Side-chain swaps in a minibinder against coelacanth parvalbumin alpha

The target was parvalbumin alpha, a small calcium-binding protein from Latimeria chalumnae. The site comprised an acidic loop, the glutamate-rich helix that follows it, and part of a second acidic loop.

Target sequence: TKKMSEILKAEDIDKALNTFKEAGSFDHHKFFNLVGLKGKPDDTLKEVFGILDQDKSGYIEEEELKFVLKGFAAGGRELTANETKALLKAGDQDGDDKIGVDEFTNLVKAA

Starting design, a 68-residue minibinder: SNHLSKAEQEERRLARIARLKQKFTNYMTILRYLLQNTAESDQDAQRQMRMMRSLLVAMKAWIEELEQ

Predicted starting complex, target first:
Amino acid sequence: TKKMSEILKAEDIDKALNTFKEAGSFDHHKFFNLVGLKGKPDDTLKEVFGILDQDKSGYIEEEELKFVLKGFAAGGRELTANETKALLKAGDQDGDDKIGVDEFTNLVKAA
Amino acid sequence: SNHLSKAEQEERRLARIARLKQKFTNYMTILRYLLQNTAESDQDAQRQMRMMRSLLVAMKAWIEELEQ
């Protein structure tokens, strides 16, 4: 199983996590840009989704989004409840309270 | 749109409970496999297991809340 640092530069991951280390400060538009996801091909975005989708169900629940930064590196913090709900709302185009791979790629591309 | 009837809201609640229970089972299966098949010294696997344990606790609490 690939690690996130095999897809994205470790220095970009560290910079992005540090930028949003304060609870409540998370902005997914800026995060995806800083971490190096903006502009990546669809296949790369799907690989990143696969790392985040740890049970391989094809979707990420709100409770899993709370831990999304830890999917990028072990030092990632938990998102607050408000940050988690904002991220879900931004990515959940179908209103079914989960994020699939297409919704994830669209979320990154729209950022 | 978030304009849902009460019946539609209930249907979504029940569907979410079912999905979370399935995810809980999925993560339990993975965690059981990792416990049986990884060395204590494998830091990546130990980190994954700690994350999964935290997630399982959160999911169980959420399932119980949704079932109220």
């Amino acid at each position: 199983t690939k690690k996130m640092s095999e897809i994205l530069k470790a220095e970009d991951i560290d910079k992005a996590l540090n930028t949003f280390k304060e609870a409540g400060s998370f902005d997914h538009h800026k995060f995806f840009n800083l971490v190096g996801l903006k502009g990546k091909p669809d296949d790369t975005l799907k690989e990143v989704f696969g790392i985040l989708d740890q049970d391989k169900s094809g979707y990420i629940e709100e409770e899993e989004l709370k831990f999304v930064l830890k999917g990028f590196a072990a030092g990632g913090r938990e998102l607050t409840a408000n940050e988690t709900k904002a991220l879900l709302k931004a990515g959940d185009q179908d209103g079914d309270d989960k994020i699939g791979v297409d919704e994830f790629t669209n979320l990154v591309k729209a950022a | 749109s978030n304009h849902l009837s009460k019946a539609e809201q209930e249907e979504r609640r029940l569907a979410r409970i079912a999905r979370l229970k399935q995810k809980f089972t999925n993560y339990m299966t993975i965690l059981r496999y990792l416990l049986q098949n990884t060395a204590e010294s494998d830091q990546d696997a130990q980190r994954q297991m700690r994350m999964m344990r935290s997630l399982l606790v959160a999911m169980k609490a959420w399932i119980e809340e949704l079932e109220q």

Helix 1 of the binder lay against the loops, around target Asp55 and Asp96, while helix 2 ran along the target from Glu63 past Phe67 to Ala74. All structures and binding outcomes described here were computed by a model, and none was measured. Each round applied one or more swaps to the best design so far, called the baseline.

Round 1. R12N+K23F was predicted to bind far worse, and the starting design remained the baseline. Binder Arg12 had hydrogen-bonded to the backbone of target Gly95. Binder Lys23 had formed salt bridges with target Asp55 and Glu64 and hydrogen bonds with Ser57 and the Tyr59 backbone. The variant could not be placed reliably. A phenyl ring probably suited this acidic pocket poorly, although the swaps were not separated.

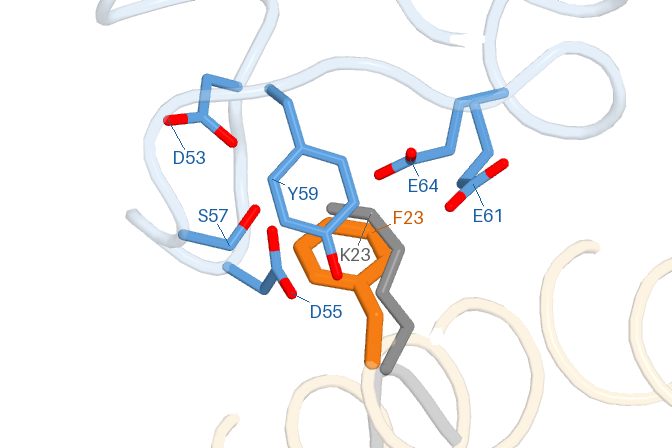
K23F laid onto the earlier pose, with the old side chain gray, the new one orange, and target residues including Asp55, Ser57 and Glu64 blue. Dashes in these pictures mark polar contacts in a single prediction; only those that persist from model to model count as bonds in the text.

Round 2. With M52I, in helix 2, predicted affinity rose, and the variant became the baseline. Binder Met52 had only grazed target Gln54, and isoleucine made no lasting contact with the target, so the contacts did not explain the gain.

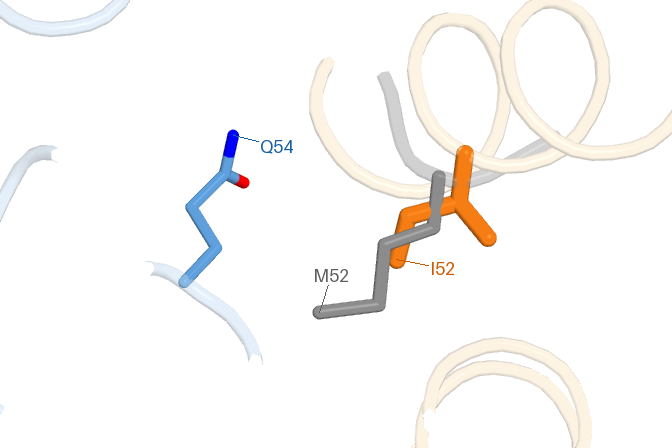
M52I beside target Gln54.

Round 3. Y27N was predicted to weaken binding greatly and was dropped. Tyr27, on binder helix 1, had rested against target Gln54, Asp55 and Glu64, hydrogen-bonding to the last. No dependable pose emerged for the variant. The shorter reach of asparagine may have mattered on this particular baseline.

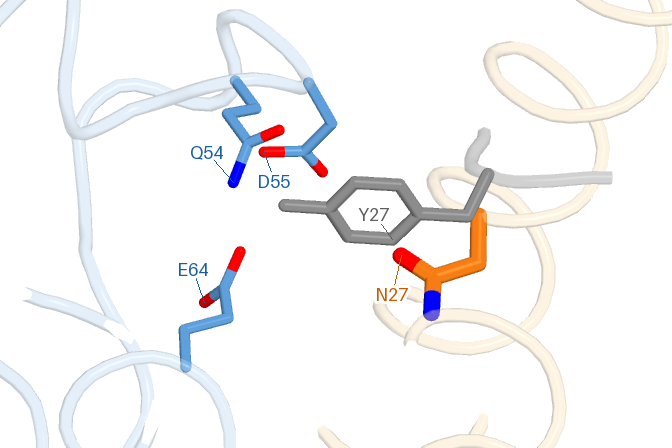
Y27N superimposed on the earlier pose, with target Gln54, Asp55 and Glu64.

Round 4. A58K left predicted affinity about the same and was not kept. Binder Ala58 had brushed target Glu63, whereas the lysine lay near the like charge of target Lys66. Binder Arg16 also lost its salt bridge to target Glu62, and binder Ser54 its contact with target Phe67, without evident cost.

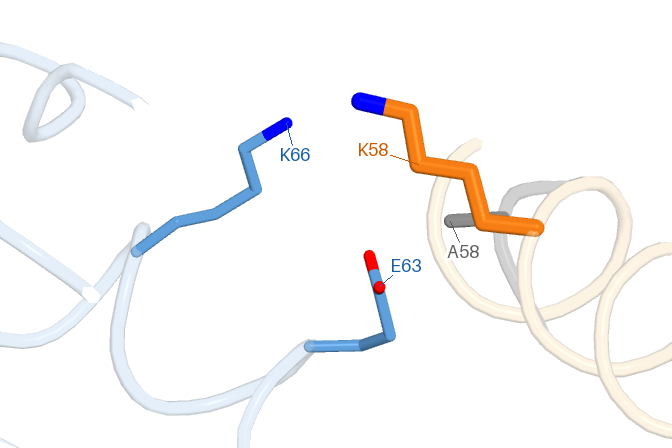
A58K with target Glu63 and Lys66.

Round 5. R47D+W62R was predicted to bind far better, and both swaps entered the baseline. On helix 2, position 47 touched target Ala74 before and after. Trp62 had held no steady contact in the preceding baseline, but Arg62 lay against target Glu63 and formed salt bridges with it and Glu62, despite the nearby target Lys85. Binder Met59 also gained contact with Glu63. A cation beside these glutamates offered a plausible explanation, though neither swap was tested alone.

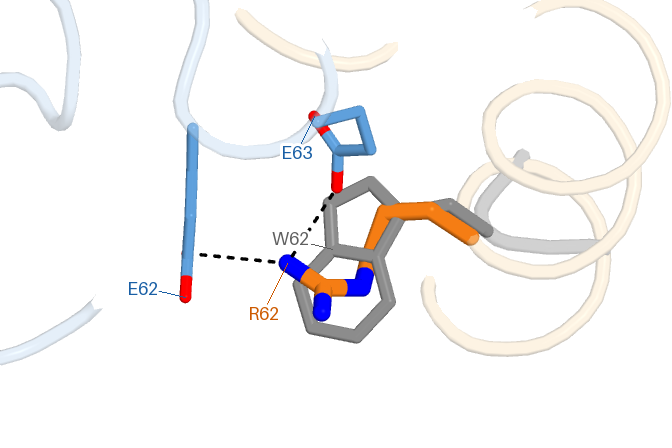
W62R with target Glu62 and Glu63.

Round 6. With K23G+L55S, predicted affinity fell steeply, and the baseline stood. Glycine removed the binder's charged side chain from the acidic pocket, while serine replaced a leucine that had covered target Glu63, Glu64 and Phe67. The variant's position on the target was uncertain, and either loss could have contributed.

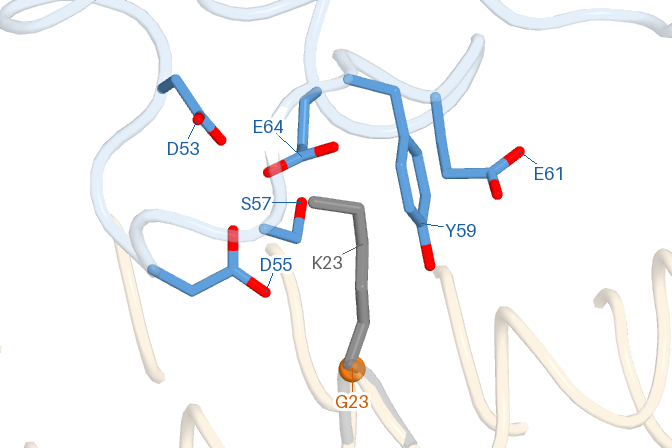
K23G overlaid on the earlier pose, with target Asp53, Asp55, Tyr59 and Glu64.

Round 7. L20K was predicted to bind much worse and was discarded. Leu20, on binder helix 1, had packed against target Glu61. Although lysine might seem a natural partner for glutamate, the variant had no reliable pose. This suggested that nonpolar packing served the position better than an added charge.

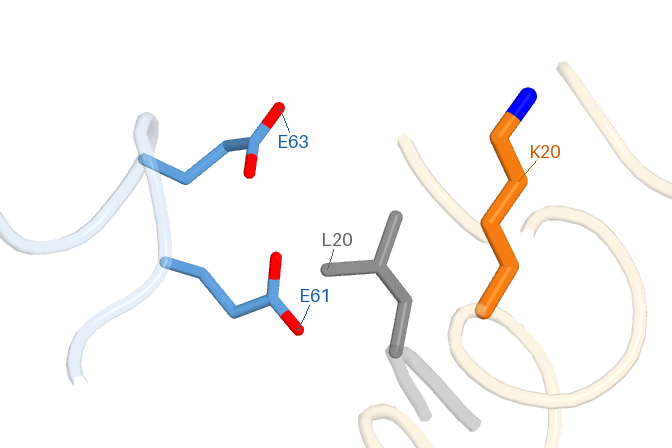
L20K laid onto the earlier pose, near target Glu61 and Glu63.

Round 8. R16K+R62N was predicted to weaken binding, so both arginines stayed. Binder Arg16 had formed salt bridges with target Glu62, Glu63 and Asp97, of which lysine retained only Asp97. Binder Asn62 offered a hydrogen bond to target Glu63 in place of salt bridges, and binder Asp47 left target Ala74. Reduced charge pairing with the glutamates may have been responsible, but the share of each swap was unresolved.

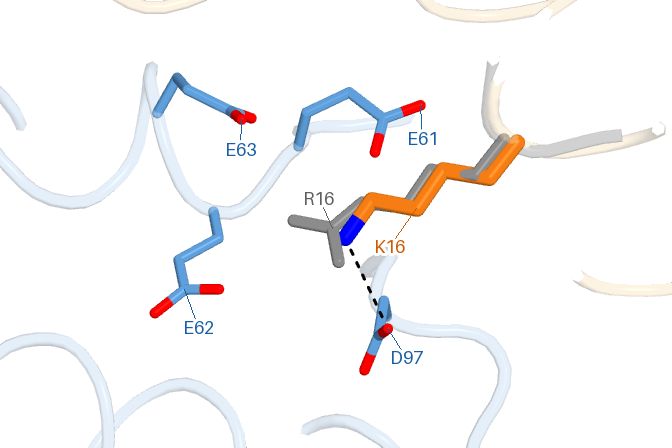
R16K with target Glu61, Glu62, Glu63 and Asp97.

Round 9. D47F+R62K was predicted to bind about as well as the baseline, which was retained. Binder Phe47 reached target Lys70 as well as Ala74, and binder Asp44 gained packing against target Lys3. Binder Lys62 still touched target Glu63 but formed no salt bridges. The changes may have offset one another, or each may have mattered little.

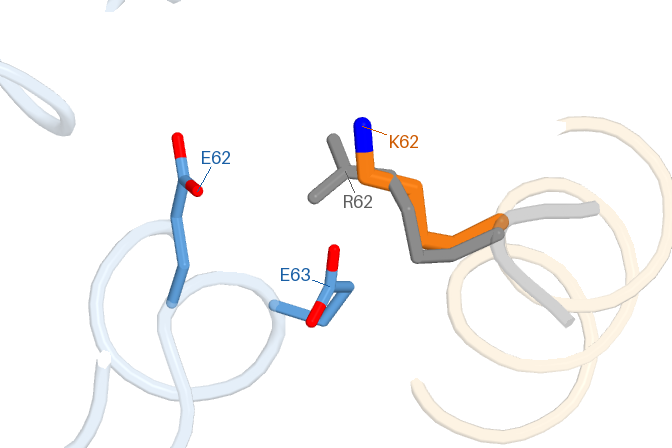
R62K beside target Glu62 and Glu63.

Round 10. K23T lowered predicted affinity sharply and was rejected. Threonine only skimmed target Asp55, Glu61 and Glu64, without the lysine's salt bridges or hydrogen bonds. Binder Arg19 and Asp47 lost their packing against target Tyr59 and Ala74, respectively, and binder Arg62 its bridge to target Glu62. This single swap suggested that the pocket needed a long, positively charged side chain.

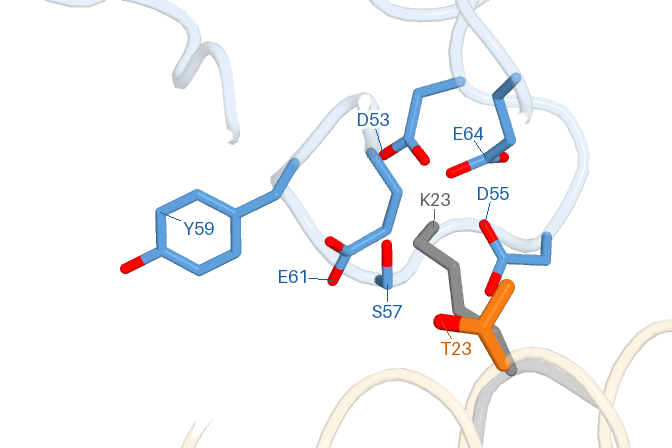
K23T among target Asp55, Ser57, Glu61 and Glu64.

Round 11. R19L was predicted to bind worse and was not carried forward. Leucine preserved the binder's packing against target Tyr59 and Lys98 and touched Glu61, but could not reproduce the arginine's salt bridge to Glu61 or its hydrogen bond to the Asp96 backbone. Other contacts shifted too, with binder Arg16 gaining a bridge to Glu61. Packing alone appeared insufficient at position 19.

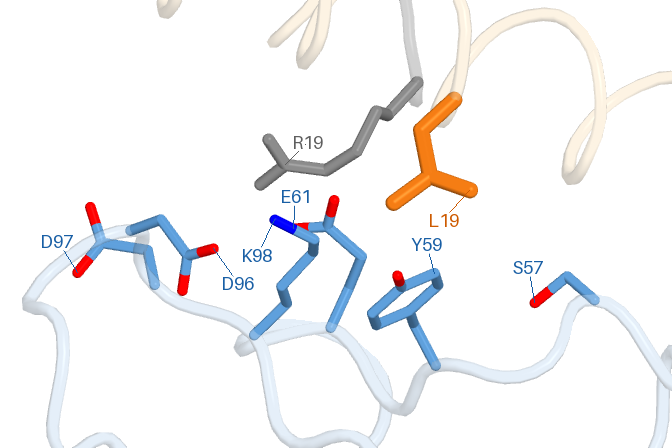
R19L with target Tyr59, Glu61, Asp96 and Lys98.

Round 12. With R62Y, predicted affinity fell, and the binder kept Arg62. Tyrosine still lay against target Glu63, but the salt bridges to Glu62 and Glu63 were gone. A bulky neutral ring seemed a poorer match than arginine for this acidic patch.

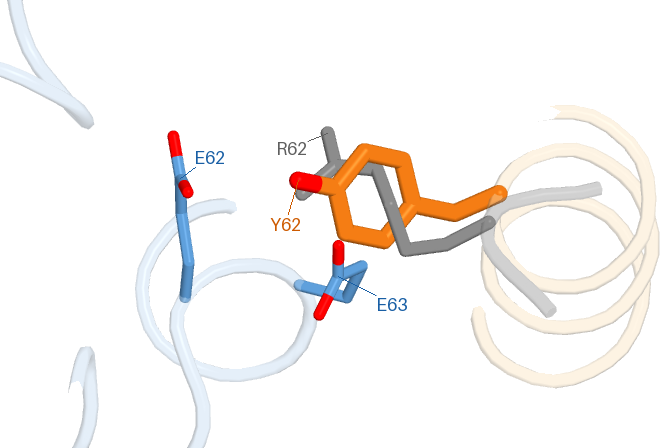
R62Y next to target Glu62 and Glu63.

Round 13. K23Y was predicted to weaken binding severely, leaving the baseline unchanged. No trustworthy placement was obtained. Tyrosine is long and can donate a hydrogen bond, but its uncharged ring presumably could not replace the binder's ammonium group between target Asp55 and Glu64.

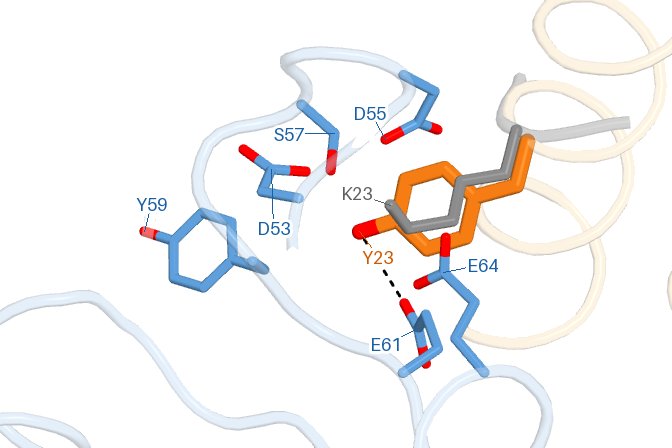
K23Y superimposed on the earlier pose, with target Asp55, Ser57, Tyr59 and Glu64.

Round 14. Q48S+R62N made little difference to predicted affinity and was not adopted. Binder Gln48 had lightly touched target Gln54, and serine made no stable contact. Binder Asn62 again hydrogen-bonded to target Glu63, while binder Arg16 traded its bridge to target Glu62 for one to Glu61. Salt bridges from position 62 thus appeared dispensable here, hinting that R16K had contributed to the decline in round 8.

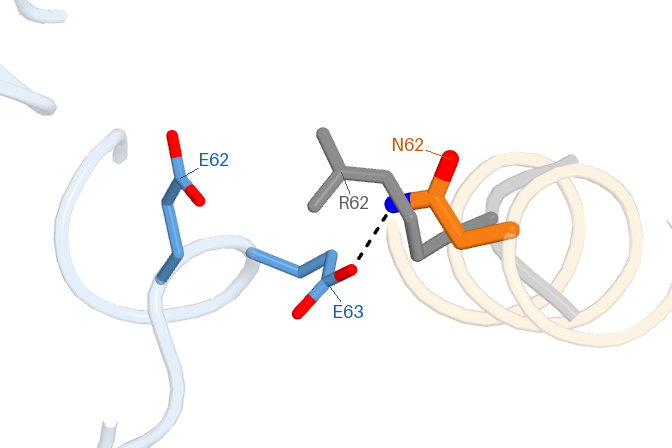
R62N with target Glu62 and Glu63.

Round 15. D44W was predicted to leave binding essentially unchanged, and Asp44 stayed in the binder. Its salt bridge to target Lys3 disappeared, tryptophan found no steady partner, and binder Asp47 lost touch with target Ala74. These peripheral contacts seemed to contribute little.

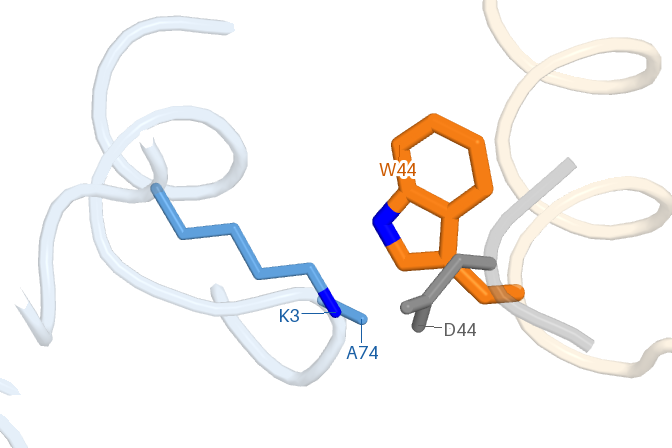
D44W with target Lys3 and Ala74.

Round 16. Y27N+E40P was predicted to bind about equally well, and the baseline held. Binder Asn27 scarcely reached target Asp55, and loop position 40 had no persistent target contact with either side chain. Binder Lys23 gained a salt bridge to target Asp53, and binder Gln48 a hydrogen bond to target Gln54. The contrast with round 3 might have reflected the proline or support from the round 5 swaps, and the contacts did not settle which.

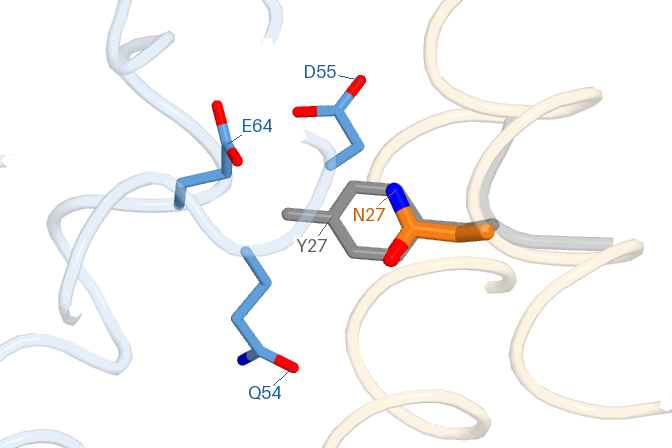
Y27N beside target Gln54, Asp55 and Glu64.

Round 17. K23L+N26H caused a large fall in predicted affinity and was set aside. Binder Asn26 had packed against and hydrogen-bonded to target Asp55, also a partner of binder Lys23. The variant could not be positioned with confidence. Loss of the lysine was the likely cause, given the other swaps there, although histidine may have added to it.

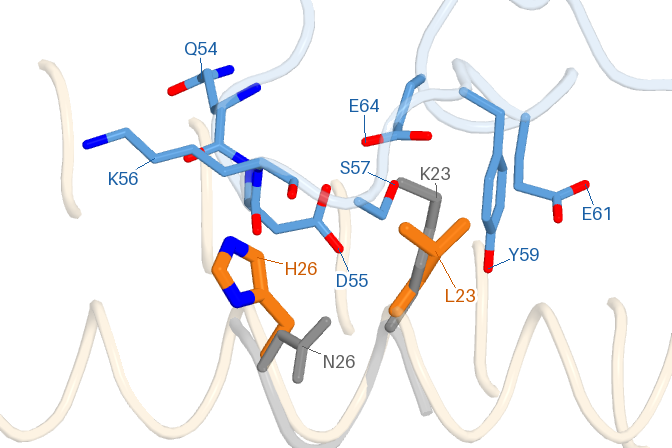
K23L+N26H overlaid on the earlier pose, with target Gln54, Asp55, Ser57 and Glu64.

Round 18. L55F was predicted to strengthen binding and joined the baseline. On helix 2, phenylalanine kept the leucine's contacts with target Glu64 and Phe67 and exchanged Glu63 for Gln54. Binder Lys23 gained a salt bridge to target Asp53 and binder Tyr27 a hydrogen bond to the target Asp55 backbone, while binder Met51 left Phe67. The larger ring probably filled the space between the target's loop and helix more fully.

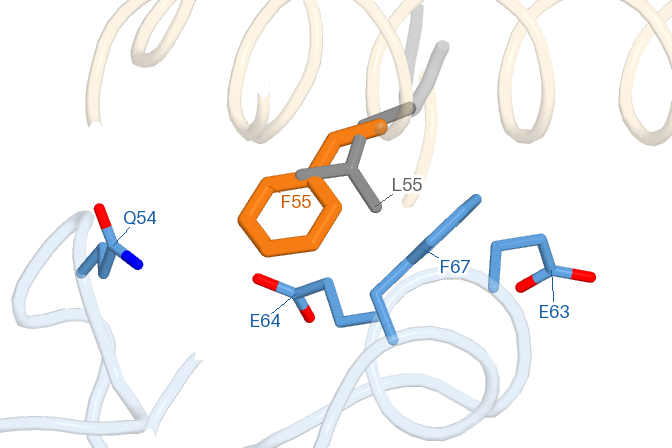
L55F among target Gln54, Glu63, Glu64 and Phe67.

Round 19. With M59I, predicted affinity stayed about level, and the binder retained Met59. Methionine had rested on target Glu63, which the shorter, branched isoleucine hardly reached. That contact appeared to carry little weight.

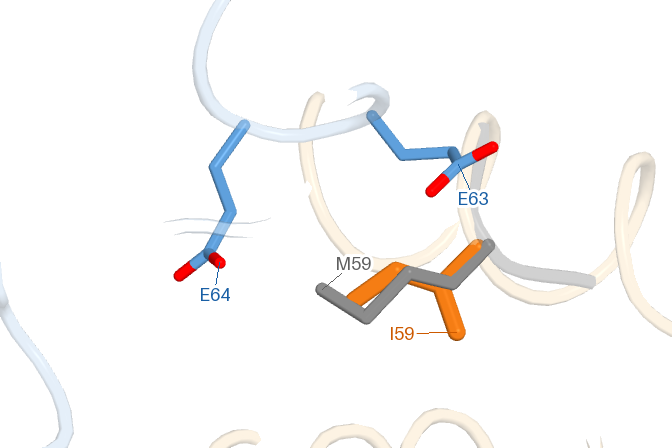
M59I with target Glu63 and Glu64.

The best design overall was that of round 18, which carried R47D+M52I+L55F+W62R and was predicted to bind far better than the starting design.

Final sequence: SNHLSKAEQEERRLARIARLKQKFTNYMTILRYLLQNTAESDQDAQDQMRMIRSFLVAMKARIEELEQ

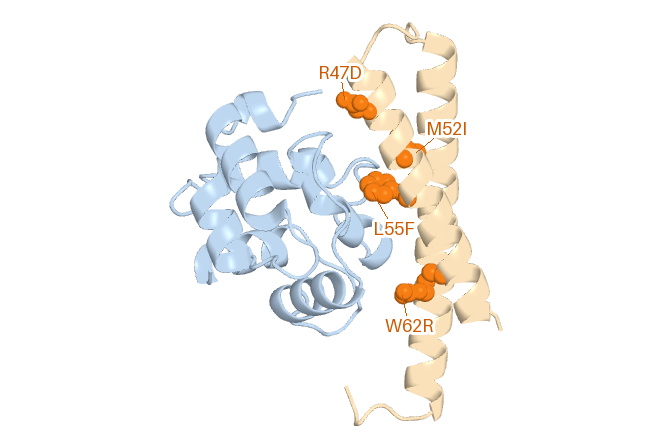
The whole final complex, with the target pale blue, the binder pale orange, and side chains that differ from the start as orange spheres.

The predictions favored a binder that met this acidic site with well-placed positive charges. On helix 1, Lys23 reached among target Asp53, Asp55 and Glu64, and every variant lacking it was predicted to bind far worse. Arginine was preferred to leucine at position 19, opposite target Glu61, and less certainly to lysine at 16, where it spanned target Glu62, Glu63 and Asp97. Nonpolar leucine suited position 20, and tyrosine was the safer choice at 27, although its importance depended on context.

On helix 2, the predictions favored phenylalanine at 55, against target Phe67, and isoleucine at 52, for reasons the contacts did not reveal. Arginine at 62 was favored together with aspartate at 47. Lysine and asparagine were tolerated at 62 in paired swaps, whereas tyrosine lowered predicted affinity. The swaps tried at binder positions 44, 58 and 59 mattered little. The changes to avoid were neutral side chains at 23, leucine at 19, an aromatic ring at 62, and lysine at 20, where a neighboring glutamate was not enough to make a positive charge useful.